Student: The binder covers a stretch of strands and neighboring helices on a SnoaL-like domain-containing protein from Actinomycetes, a surface where hydrophobic side chains lie among many acidic ones.

The target sequence is MASANIEAIRASYAGFRDRDIEGILSGMHPDVEWVHPEGMAQYGLGGTKLGHAGIKDFLAHVPTVLGGMKLAPKEFIEQGDRVVVFGTREVTSRRGTTVTLDFVHSWTMRDGRAARMEDIFDTVAFHELIES

The starting minibinder, 65 residues long, is GSEGLTREERNERLDRPNAATGRRLMRVVREFAEGSGSDPEFVKRLTRKPDEVFLRALARLLASR

Here is the predicted structure of the unmutated complex.
Amino acid sequence: MASANIEAIRASYAGFRDRDIEGILSGMHPDVEWVHPEGMAQYGLGGTKLGHAGIKDFLAHVPTVLGGMKLAPKEFIEQGDRVVVFGTREVTSRRGTTVTLDFVHSWTMRDGRAARMEDIFDTVAFHELIES
Amino acid sequence: GSEGLTREERNERLDRPNAATGRRLMRVVREFAEGSGSDPEFVKRLTRKPDEVFLRALARLLASR
């Protein structure tokens, strides 16, 4: 049985799949923190993006760095207010090279909406893709 | 590209940030293992060699619970 936390997170992933920004934000608090690895800072995609505005800025910046990205969340593990999602993403460089890379999203929930998301992945592999 | 990076520049821009990501994953593993009541030997084995290849193996193990 899916919990309210998992339902909120699934709605956000469905928004991403459907390119629906309101869907992406629907499971997130207005003060949500999206935390990305420091290894992505060199591309303007690292660090903490704050609130819905920060998420919108992040999403608007992605196409200046990549040719495309499709998420495939596969496994959801819930424990209290924490949900960890394991999956893969097909990531395409601006020159058209596509690879499949693993990701982990660590979600912290509050009152049925996300207060924080940490994106965890091999940033060296990502750097190599971006440069190809 | 990474061409022209010194070894110090590669460490600062690539290797050290990637190792920090590995430490973030290990923190997540410990939090879930402690909260789940998982076997302490299981947790000990998982934390022995954290790296990027290990991230994929760990995802499989947690999913099989």

Tutor: The structures and binding effects here are model predictions, and experiments might show something different.

Student: What does valine in place of Phe32, in the binder's first helix, do to binding?

Tutor: Predicted binding becomes weaker. Valine is smaller and less suited to helices, but neither design has a reliable placement on the target, so contacts cannot explain the loss.

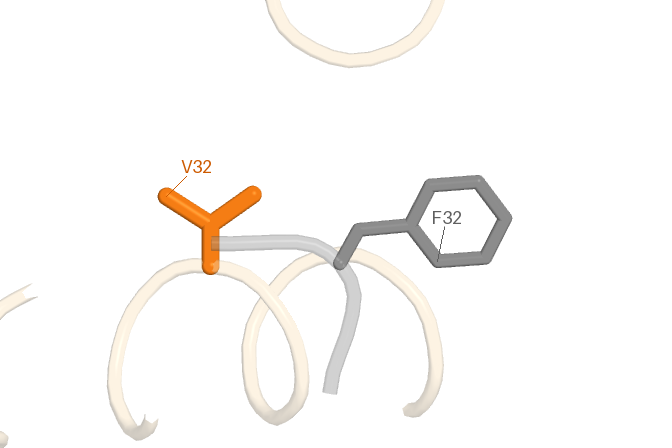
Valine in place of binder Phe32, with the old side chain gray and the new one orange; target residues, blue in other close-ups, are too distant to appear. Each close-up shows one of several predicted models, with close polar atoms joined by dashes; the text follows the consensus of the predictions, so the two can differ.

Student: Will methionine in place of Phe32 let the binder engage more strongly?

Tutor: No, less strongly, by prediction. A flexible hydrophobic chain replaces the ring, and how the binder docks remains uncertain.

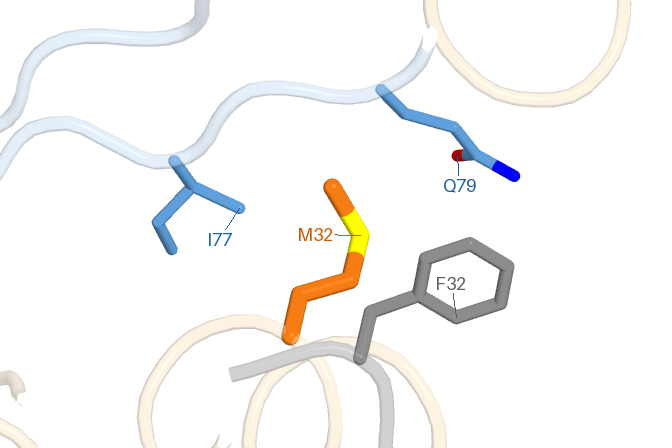
Methionine in place of Phe32, with target Ile77 and Gln79.

Student: Does asparagine in place of Gly35, in the binder's connecting loop, reduce affinity?

Tutor: Yes, it reduces predicted affinity. Glycine's backbone freedom may suit this loop, though there is no dependable interface to judge from.

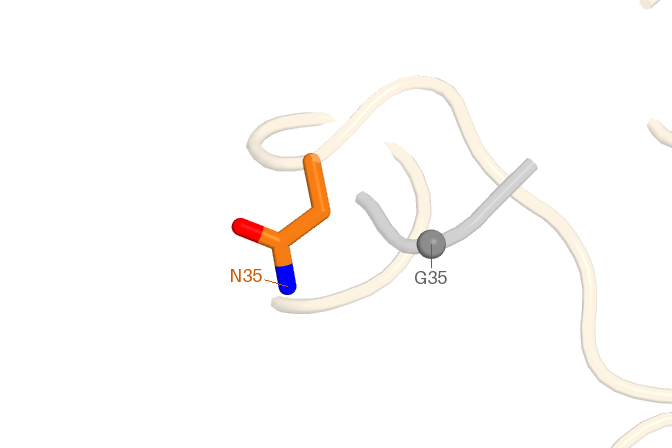
Asparagine in place of Gly35, with no target residue near enough to draw.

Student: Is glutamate in place of Asp15, with aspartate in place of Gly35, worth it?

Tutor: Probably not; binding is predicted to fall. This mutant lengthens an acid in the first helix and adds one to the loop. Its placement is unresolved, and neither substitution can be blamed alone.

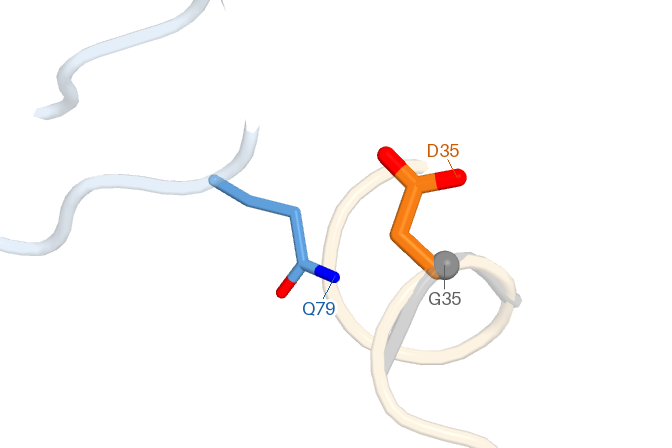
Aspartate in place of Gly35, with target Gln79.

Student: What follows from lysine in place of Arg27 and methionine in place of Leu62?

Tutor: Modelled binding weakens. These are conservative substitutions, one in each helix, with no trustworthy contacts to explain the result. The starting design remains the parent sequence.

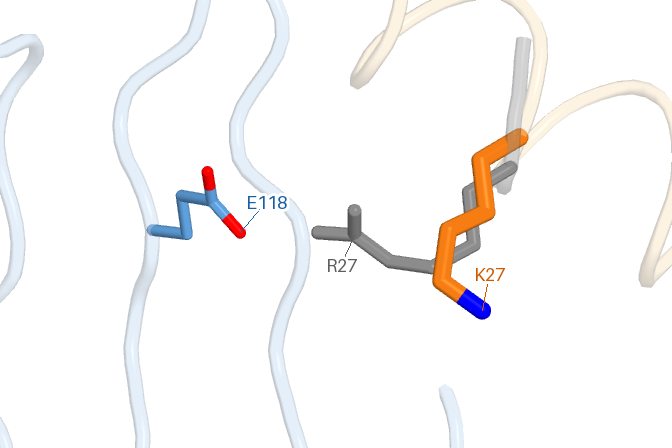
Lysine in place of Arg27, with target Glu118.

Student: Will glutamate in place of Pro17, with asparagine in place of Ala59, strengthen engagement?

Tutor: Yes, binding is predicted to be stronger, and the binder now takes a definite position. Glu17, in the first helix, hydrogen-bonds to target Thr123 and His127 and rests against target Gly39. Removing proline may also steady that helix. Asn59, in the second helix, makes no lasting contact, though this mutant cannot separate their effects. Both enter the parent sequence.

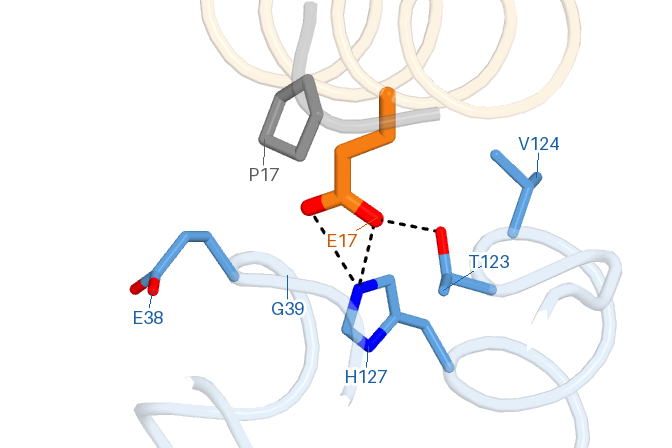
Glutamate in place of Pro17, with target Gly39, Thr123 and His127.

Student: Does arginine in place of Glu52 reduce affinity?

Tutor: No, predicted affinity stays about level. Neither side chain at this second-helix position holds on to the target, which probably explains why reversing the charge matters little. The parent sequence keeps Glu52.

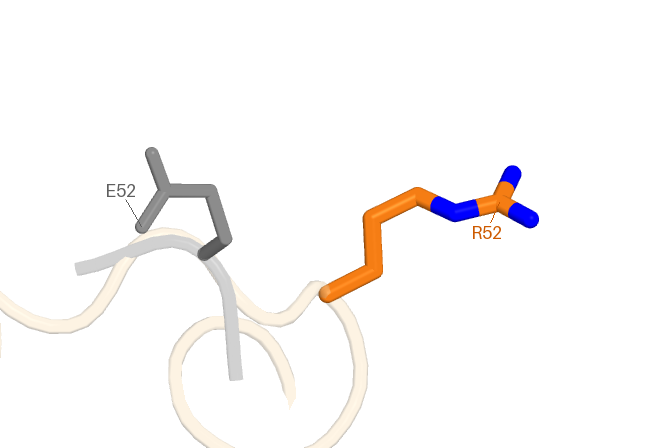
Arginine in place of Glu52, with no target residue near enough to draw.

Student: Are alanines in place of Asn18 and Ser36 worth it?

Tutor: Not for binding; little change is expected. In the first helix, Asn18 grazes target Asp122 and Val124, and alanine grazes only Val124. In the loop, position 36 trades a backbone hydrogen bond to target Gln79 for a light touch. Neither substitution is kept.

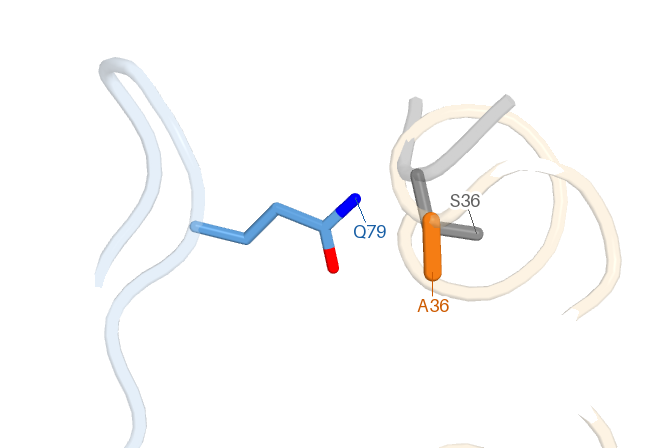
Alanine in place of Ser36, with target Gln79.

Student: What consequence does alanine in place of Leu14 have?

Tutor: Predicted binding becomes stronger. Leucine, in the first helix, lies against target Val124 and His127, whereas alanine meets only Val124. Binder Arg13 now settles against His127 and forms a salt bridge with target Glu131, so the smaller residue may make room for its neighbor. That seems to outweigh the contacts lost from binder Glu17, Phe32 and Gly35 to target Gly39, Ile77 and Gln79, respectively. Ala14 is kept.

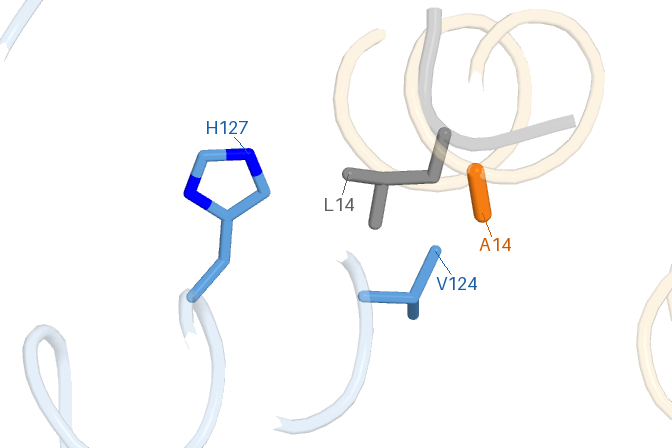
Alanine in place of Leu14, with target Val124 and His127.

Student: Will valine in place of Phe42 let the binder hold more tightly?

Tutor: Yes, the prediction is tighter binding. Phenylalanine, in the second helix, presses on target Ile77, while valine only brushes Ile77 and Gln79. However, binder Arg45 and Leu46 now reach Ile77, and Arg45 pairs with target Glu75. The bulky ring may keep those neighbors away. Val42 joins the parent sequence.

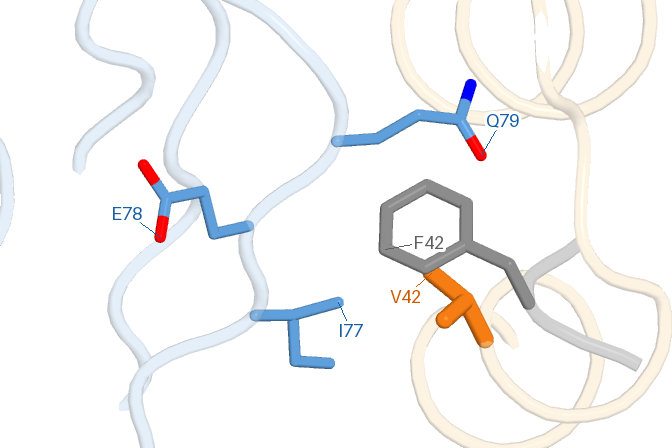
Valine in place of Phe42, with target Ile77, Glu78 and Gln79.

Student: Does asparagine in place of Glu17 reduce affinity?

Tutor: Yes, predicted affinity drops sharply. Glutamate hydrogen-bonds to target Thr123 and His127, but with the shorter, neutral amide the binder no longer docks reliably. Either length or charge could be responsible. Glu17 stays.

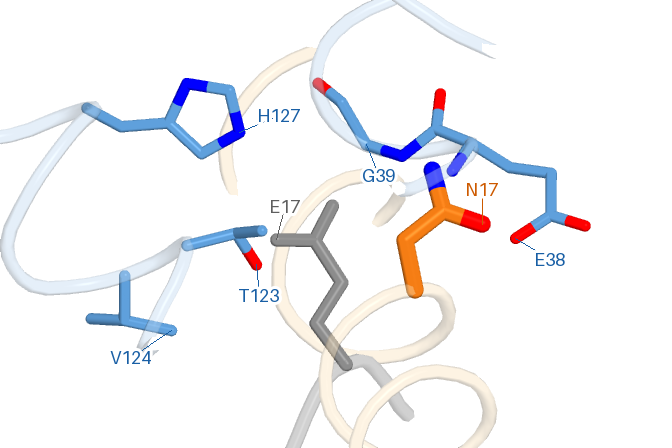
Asparagine in place of Glu17, with target Gly39, Thr123 and His127.

Student: How about aspartate in place of Glu17? Is that worthwhile?

Tutor: Not for binding, which is expected to stay about the same. Aspartate preserves both hydrogen bonds, and binder Ala57 gains contact with target Asp122. Since aspartate is about the size of asparagine, the charged carboxylate appears to matter more than length. The parent sequence retains glutamate.

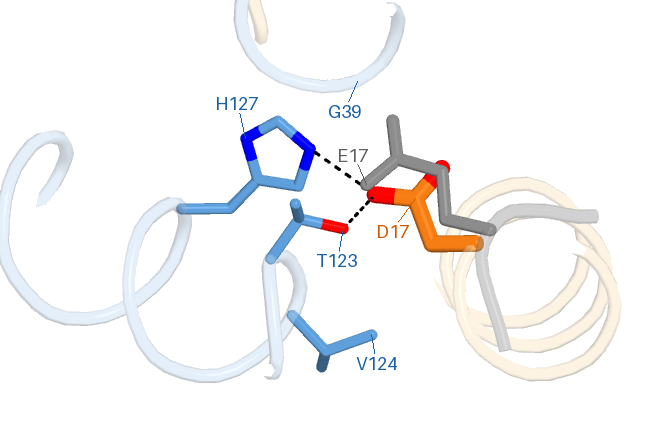
Aspartate in place of Glu17, with target Thr123 and His127.

Student: What happens with leucine in place of Arg10 and phenylalanine in place of Val42?

Tutor: Computed binding becomes weaker. Leucine loses the faint contact that Arg10 makes from the first helix to target Glu131. The restored ring leans on target Ile77, and binder Phe32 gains target Ile77 and Val83, but binder Leu46 loses target Val84. The earlier single substitution at 42 suggests the ring contributes to the decline; leucine's share is unclear. Neither is kept.

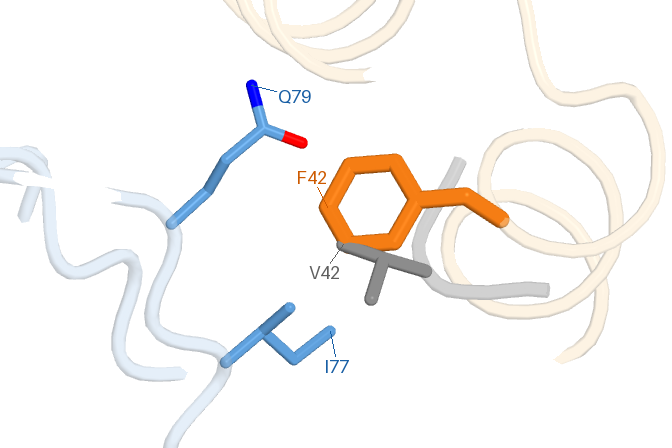
Phenylalanine in place of Val42, with target Ile77 and Gln79.

Student: Will arginine in place of Lys49 make the binder engage more strongly?

Tutor: Yes, more strongly, as modelled. Both residues lie against target Glu75 and Phe86 from the second helix, but arginine adds a salt bridge to Glu75. Its longer, broader side chain probably reaches the acid more easily. Arg49 carries forward.

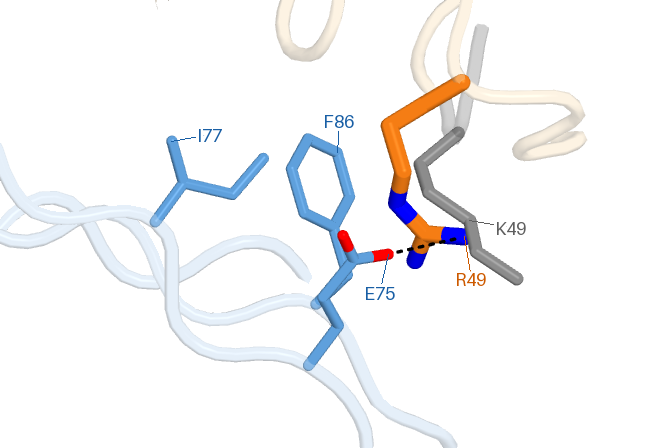
Arginine in place of Lys49, with target Glu75, Ile77 and Phe86.

Student: Does proline in place of Ser36, with alanine in place of Pro50, reduce affinity?

Tutor: No, it raises predicted affinity greatly. Neither old residue has a persistent contact in the parent sequence, while Pro36 skims target Gln79 and Ala50 skims target Phe86. Binder Glu17, Val53 and Ala57 gain packing against target His127, Phe86 and Asp122, respectively, although binder Arg24 loses its salt bridge to target Glu118. Proline may stiffen the loop while alanine regularizes the second helix, but their contributions cannot be separated. Both are kept.

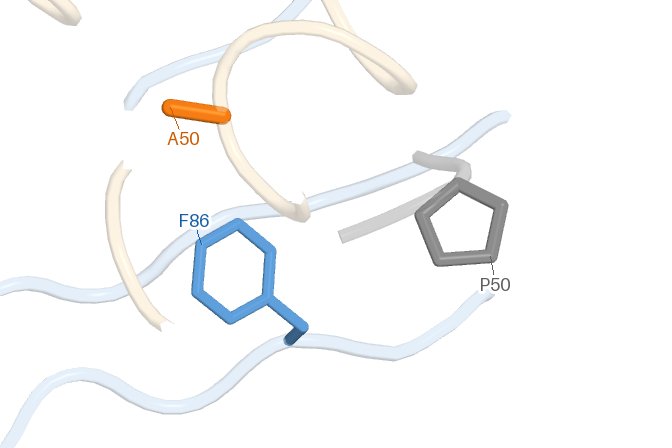
Alanine in place of Pro50, with target Phe86.

Student: Is lysine in place of Ser2 worth it?

Tutor: Not for binding; no real change is predicted. Near the binder's amino terminus, a hydrogen bond to target Glu131 gives way to a salt bridge, with packing preserved. That may be an even trade in a flexible tail. Ser2 stays.

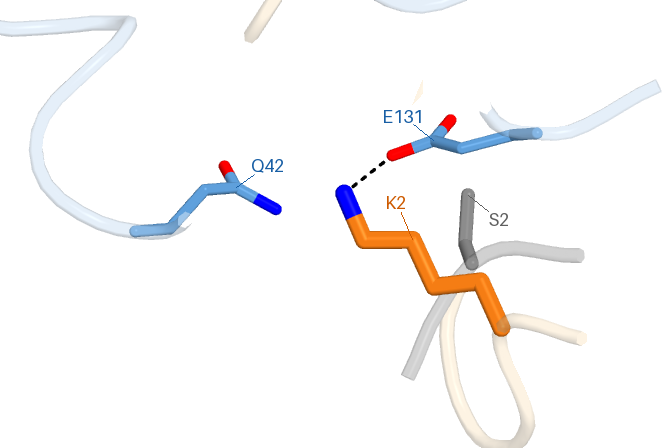
Lysine in place of Ser2, with target Gln42 and Glu131.

Student: Which design comes out best overall?

Tutor: The one carrying Ala14, Glu17, Pro36, Val42, Arg49, Ala50 and Asn59. It has a confidently modelled interface and is predicted to bind far better than the start.

Its sequence is GSEGLTREERNERADRENAATGRRLMRVVREFAEGPGSDPEVVKRLTRRADEVFLRALNRLLASR

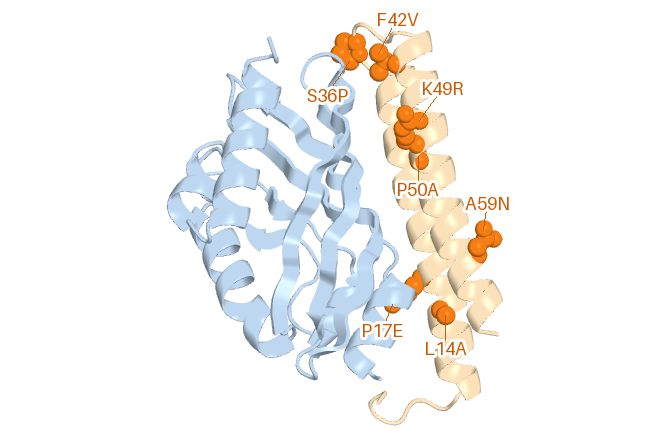
The whole final complex, with the target pale blue, the binder pale orange and side chains that differ from the start as orange spheres.

Student: So what does this target want from a binder?

Tutor: The predictions favor a carboxylate at binder position 17, facing target Thr123 and His127. They also favor arginines facing the target's acids: binder Arg13 pairs with Glu131, Arg27 with Glu118, Arg45 and Arg49 with Glu75, Arg56 with Asp102, and Arg60 with Asp122. Hydrophobic binder residues Leu25, Phe32, Leu46 and Val53 cover the target's strands at Ile77, Val84, Phe86, Val104 and Ile120, though most of these pairings are not probed by substitution.

Small side chains are favored at binder positions 14 and 42, apparently letting their neighbors reach the target, as is proline at 36 together with alanine at 50. The predictions argue against a neutral amide at 17 or an aromatic ring at 42, and they show no reward for extra positive charge at 2 or 52.